# Designing a minibinder for a Rhizobium lytic transglycosylase

The target is a lytic transglycosylase from Rhizobium, possibly just one domain of it.

Target sequence: MKVFYCKSWFQAQKRPTEVWTEEKARKCHLEGALYTALIGSIESPTCVLQIKNDFVAVSFLDNHLRDYVVYVFSESSPETLFLERATHREYVGDTDQIDHASIYYFKQDGSLTITRQFFNPHRSEKAVSSTDVAANFSPKPEFGHYEDFIRFERS

Starting binder: NLLEKLKKLAKKSSYYEIEEALEEIIEEFDDDHAIYLLEFVAQFIAAYKEAKKKGDPEDIQDIKTNFKQKAALFDGPEKQLLEVILELLE

A model of the two together, with the target as the first chain:
């Protein structure tokens, strides 16, 4: 797995802002400062990870570099992160316009809130449920080892 | 106050200035969810200002529409804050 680094990923323009060396990104990781990991390619990553102490956000990009799935992880214990939000987006054709999206809000007790947004025409739906959240826990990443966060098939 | 910091961020002229201001704001926050929101706002502001600089009104409108659609996926107070940010850039 090739991993590249940058200061941030400019999703609206589908490019990195400032490409960083591994050494600079490692320094940020060790200090708990924000950095971005690009999976597979600098120009066409399959995943983009925003990483800070106690936080990881993962954006899965399609073949048009659109973020069709986003995972947000936050700290559950000193060594563990919890997937608390998953956003799934369906786009209109090859455009960057969203047709509809589903947002999953997980709590560690198994509570689940699902919000769906539709944009053609505009309407929203909300449901509450419960689910097994055992697969939502992941160890905090070590630098360069992001396999636990880039698994698309988490739930 | 997060709103005042976002207003300050929205007034920046270039992506480098936006990144610098964002780093200062992030260093002051303990709330990781606020950090995610701030990154989203910074990326939109940067894209919007670049599109305005190029002067293509169709690109400007597409960026605003995309921001509005993604902002709608946030909840309550966060959504309202993002809508205020959009108005500040107009």

All structures and effects here are computational predictions, judged at the binding interface rather than measured.

## The target's F10 and K7

The first mutant combines Q43F, Q69L and E78Q. Binder Q43 touches the target's F10 and hydrogen-bonds to its W9 backbone, Q69 bonds to its I98 backbone, and E78 has no stable partner. Predicted affinity falls, and no reliable pose emerges. Removing backbone-binding amides may be the cost.

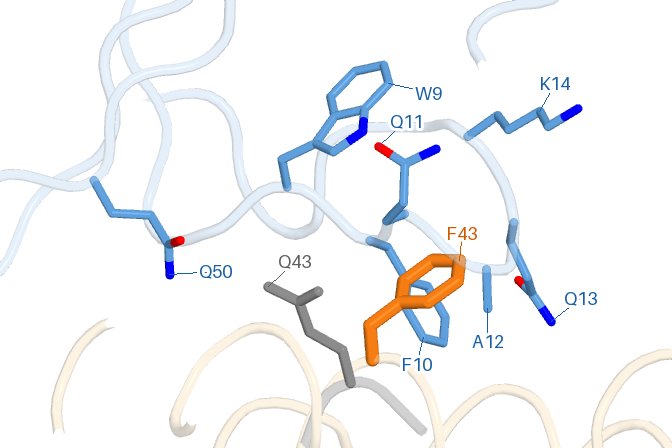
Q43F, overlaid on the earlier pose near target W9 and F10, with the old side chain gray, the new orange and the target blue. Each close-up shows one of several predicted models, with close polar atoms joined by dashes; only those that persist from model to model count as bonds in the text.

Next come E23R, Q43E and D62V. Binder E23 forms a salt bridge with the target's K7, Q43 sits against its F10, and D62 grazes its Q97. The result is a predicted loss, with the binder's placement uncertain. Arginine might repel K7, though any of the changes could be responsible.

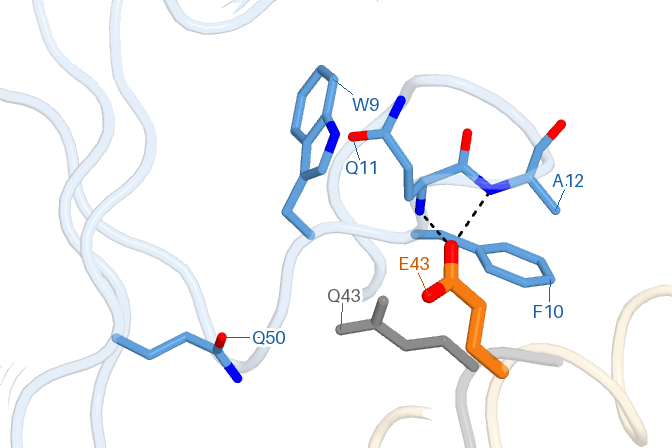
Q43E beside target W9, F10 and Q11.

E23Q alone takes the charge out of that K7 pairing. Predicted affinity holds about steady, and the starting binder remains the working design. Q23 only brushes the target's L34, suggesting that the original salt bridge contributes little.

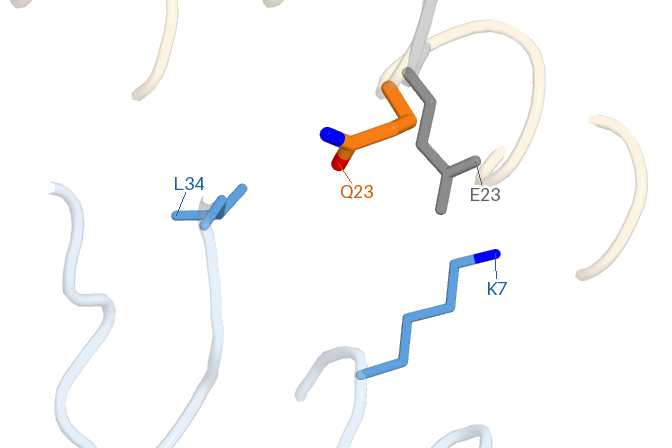
E23Q with target K7 and L34.

## Along the binder's helices

H33Q and F74Q replace a histidine hydrogen-bonded to the target's E84 and a phenylalanine skimming its R85. This is a predicted gain, and the mutant becomes the working design. Neither glutamine makes a substantial contact, so the cause is unclear. Elsewhere, binder D62 gains a backbone hydrogen bond with target Q97, while packing on target F55 disappears.

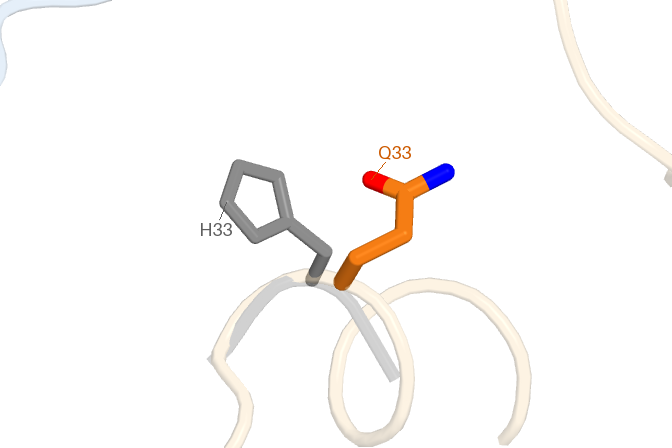
H33Q, with the old binder overlaid on the new pose and no target residue near enough to draw.

Another mutant carries E23S, E50R and N66P. Binder E23 pairs with the target's K7, E50 grazes its Q13, and N66 bonds to its D96 backbone. Predicted affinity drops sharply, leaving no trustworthy pose. Proline is a plausible culprit, since it removes that bond and can distort helix 4.

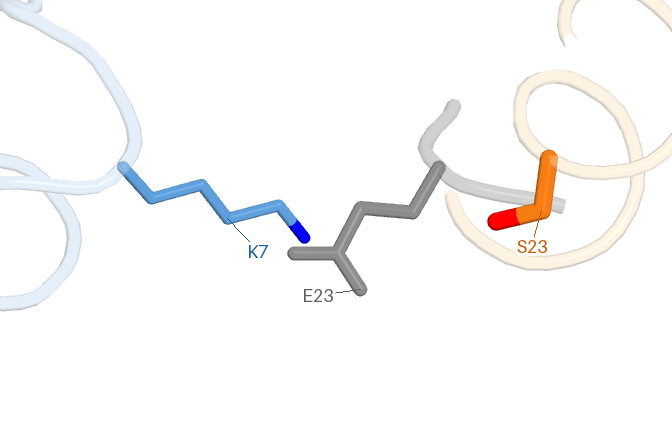
E23S near target K7.

D62E and A72S alter the binder residues that bond to the target's Q97 and rest on its F119, respectively. A predicted loss follows, without a dependable structure. Serine may suit the aromatic ring less well than alanine does.

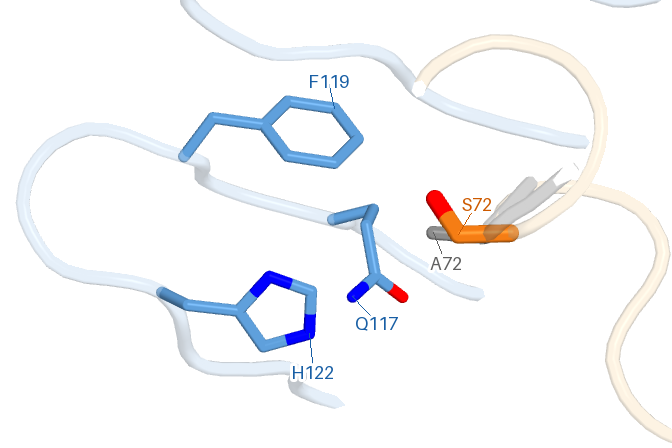
A72S among target Q117, F119 and H122.

With E39D and T65V, the old glutamate lightly touches the target's L34 and Q50, and the threonine lies against its Q97. The predicted loss is large and the pose unresolved. Such modest contacts do not explain it.

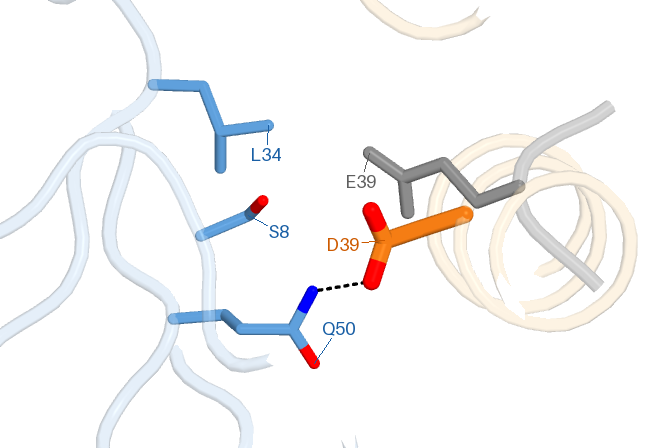
E39D near target S8, L34 and Q50.

L9F changes a binder residue with no lasting contact, while Y15E replaces a ring lying on the target's F10 and Q13. Predicted affinity falls, so the working design stands. The binding mode is uncertain, but glutamate probably cannot cover the same surface.

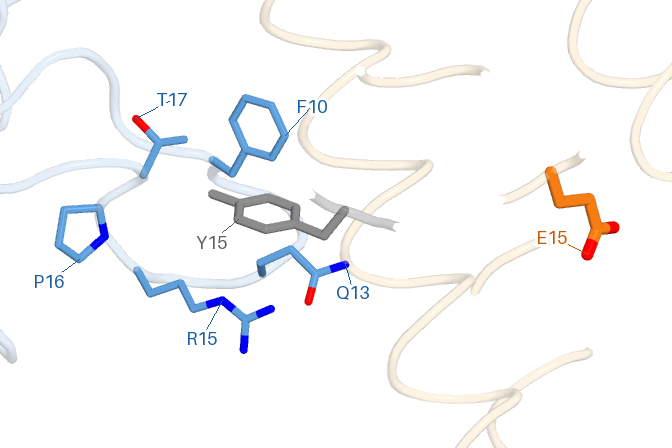
Y15E, overlaid on the earlier pose near target F10, Q13 and R15.

## The target's sheet around R89 and F55

Y16E, Q43D and L73E arrive together. Binder Y16 has no steady partner, Q43 touches the target's F10 and bonds to its Q11 backbone, and L73 lies across its R89, A101, I103, Q117 and F119. Predicted affinity rises, and all three changes are kept.

E16 stays unengaged. D43 bonds to the backbone of both Q11 and A12, while E73 forms a salt bridge with R89 and still packs on A101 and I103. Either could drive the gain: aspartate is good at accepting backbone hydrogen bonds, and glutamate offers a charged tip on a nonpolar stem.

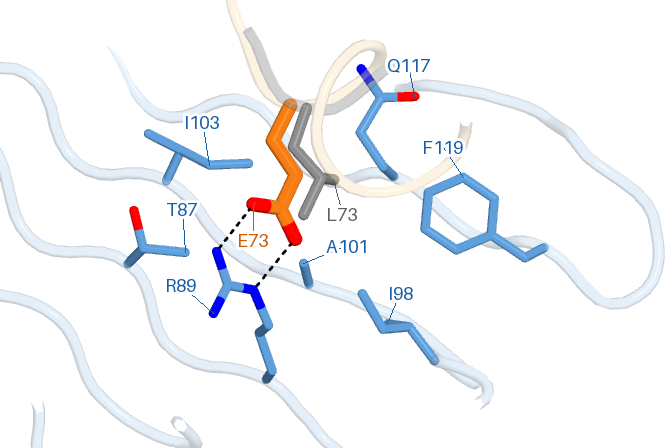
L73E among target R89, A101, I103 and F119.

I35F enlarges a binder side chain resting on the target's K52. Predicted affinity is essentially unchanged, and isoleucine stays. The ring also reaches target L34 and F55, but binder E39 loses its hydrogen bond to target Q50, perhaps cancelling the benefit.

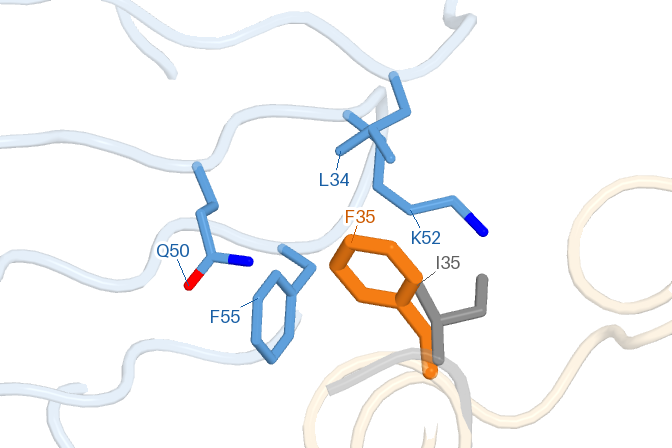
I35F with target L34, K52 and F55.

The next pair is Q33F and Q69V. Binder Q33 has no regular contact, whereas Q69 bonds to the target's I98 backbone and packs against its I98 and F119. The mutant shows a predicted loss. The pose shifts, with F33 on target F55 and V69 on target A101 and F119. Like leucine earlier, valine cannot make the side-chain bond to I98, which may help position the binder.

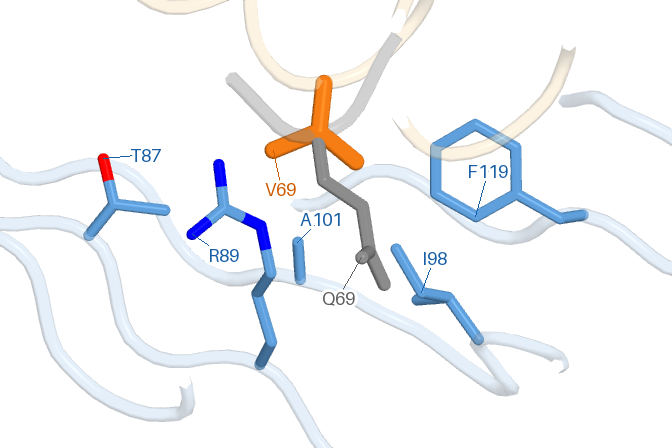
Q69V near target I98, A101 and F119, with the old binder overlaid on the new pose.

D32S and K70R both involve charge. Binder D32 touches the target's F55 but sits near its negative D54, and K70 pairs with its D67 while touching its R89 and I98. A predicted gain makes this the working design. S32 hydrogen-bonds to D54, and R70 keeps the salt bridge but leaves I98. Relieving repulsion at D54 is a likely contributor, though neither change is tested alone.

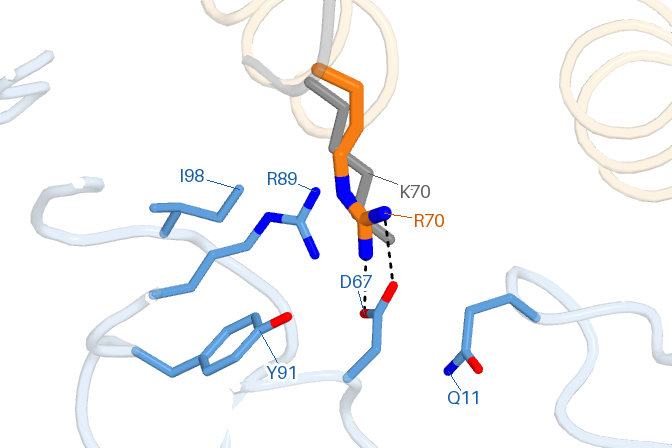
K70R with target D67, R89 and Y91.

Then come F44L, N66L and R70Y. Binder F44 rests on the target's A12, N66 bonds to its D96 backbone, and R70 pairs with its D67. Predicted affinity falls steeply. The leucines barely reach A12 and D96, and Y70 packs on R89 with no salt bridge. Binder D62 also loses its bond to target Q97, so weakened polar anchoring along helix 4 probably contributes.

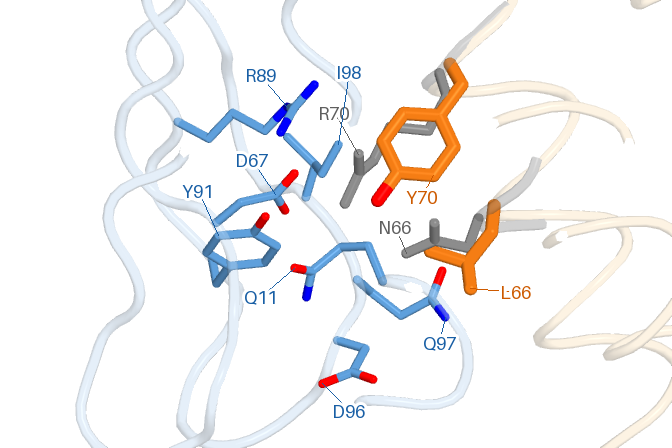
R70Y and N66L near target D67, R89 and D96.

## The target's Q13 loop and its surroundings

S32H replaces the serine bonded to the target's D54, and A47L enlarges an alanine touching its Q13. Predicted affinity rises, and both changes carry forward. H32 gives up the bond but packs on target F55 and V72, L47 covers target A12 and Q13, and binder D43 gains hydrogen bonds to Q13. A snugger fit along helix 3 may explain the gain.

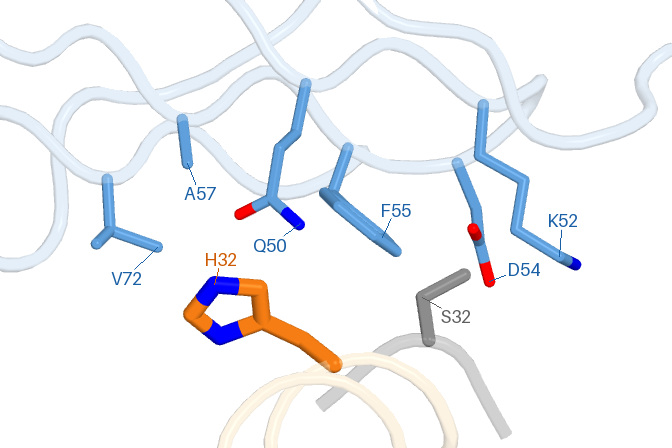
S32H with target D54, F55 and V72.

D43K and E73T change the binder's aspartate at the target's Q11–Q13 backbone and its glutamate at the target's R89. The outcome is a large predicted loss, with no credible pose. Lysine's side chain cannot accept hydrogen bonds from that loop, and threonine cannot form the salt bridge.

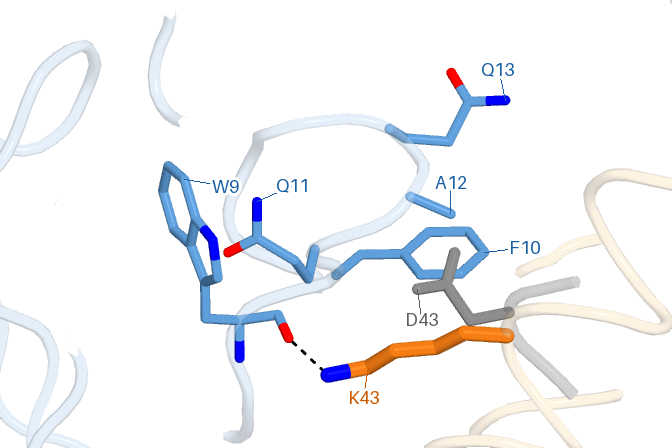
D43K beside target F10, Q11, A12 and Q13.

E23D shortens a binder glutamate that no longer has a steady partner. It brings a predicted gain and is kept. D23 forms a salt bridge with the target's K7, binder E19 pairs with target R15, and binder E19 and L22 pack on target F10, although binder D31 loses its pairing with target K52. Since E23Q made little difference earlier, the benefit may come from how the shorter side chain seats helix 2, more than from charge alone.

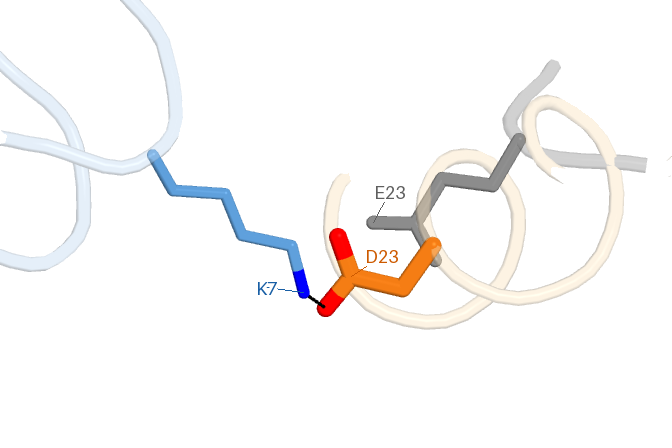
E23D near target K7, with the old binder overlaid on the new pose.

## What this target wants

The E23D mutant is the best design overall, with a confidently modelled interface and a large predicted gain over the start.

Final binder: NLLEKLKKLAKKSSYEEIEEALDEIIEEFDDHQAIYLLEFVADFIALYKEAKKKGDPEDIQDIKTNFKQRAAEQDGPEKQLLEVILELLE

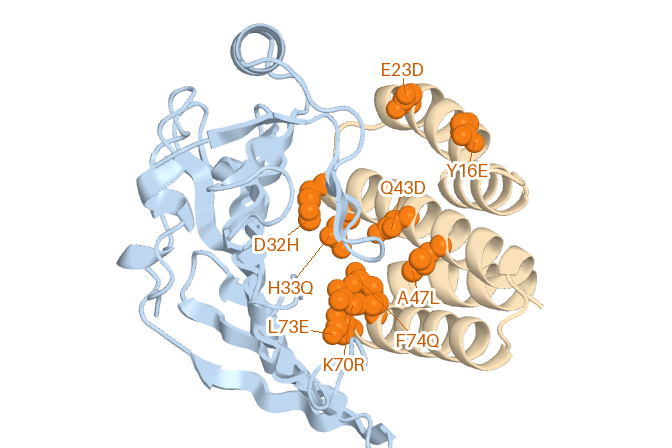
The final complex, with the target pale blue, the binder pale orange and side chains that differ from the start as orange spheres.

The predictions favor polar side chains that grip the target's exposed loop backbone: binder D43 at Q11–Q13, N66 at D96 and Q69 at I98. They also favor complementary charges, with binder D23 facing target K7, E73 facing R89 and R70 facing D67. Packing completes the fit, with binder Y15 on target Q13 and R15, H32 on F55 and V72, F44 and L47 on A12, and A72 on F119.

The predictions argue against hydrophobic replacements at binder positions 66 and 69, against phenylalanine, glutamate or lysine at 43, and perhaps against an acid at 32, beside target D54. Extra bulk at 35 brings no predicted benefit. Most of these preferences come from combined changes, so they are inferences; only E23D delivers a predicted gain in isolation.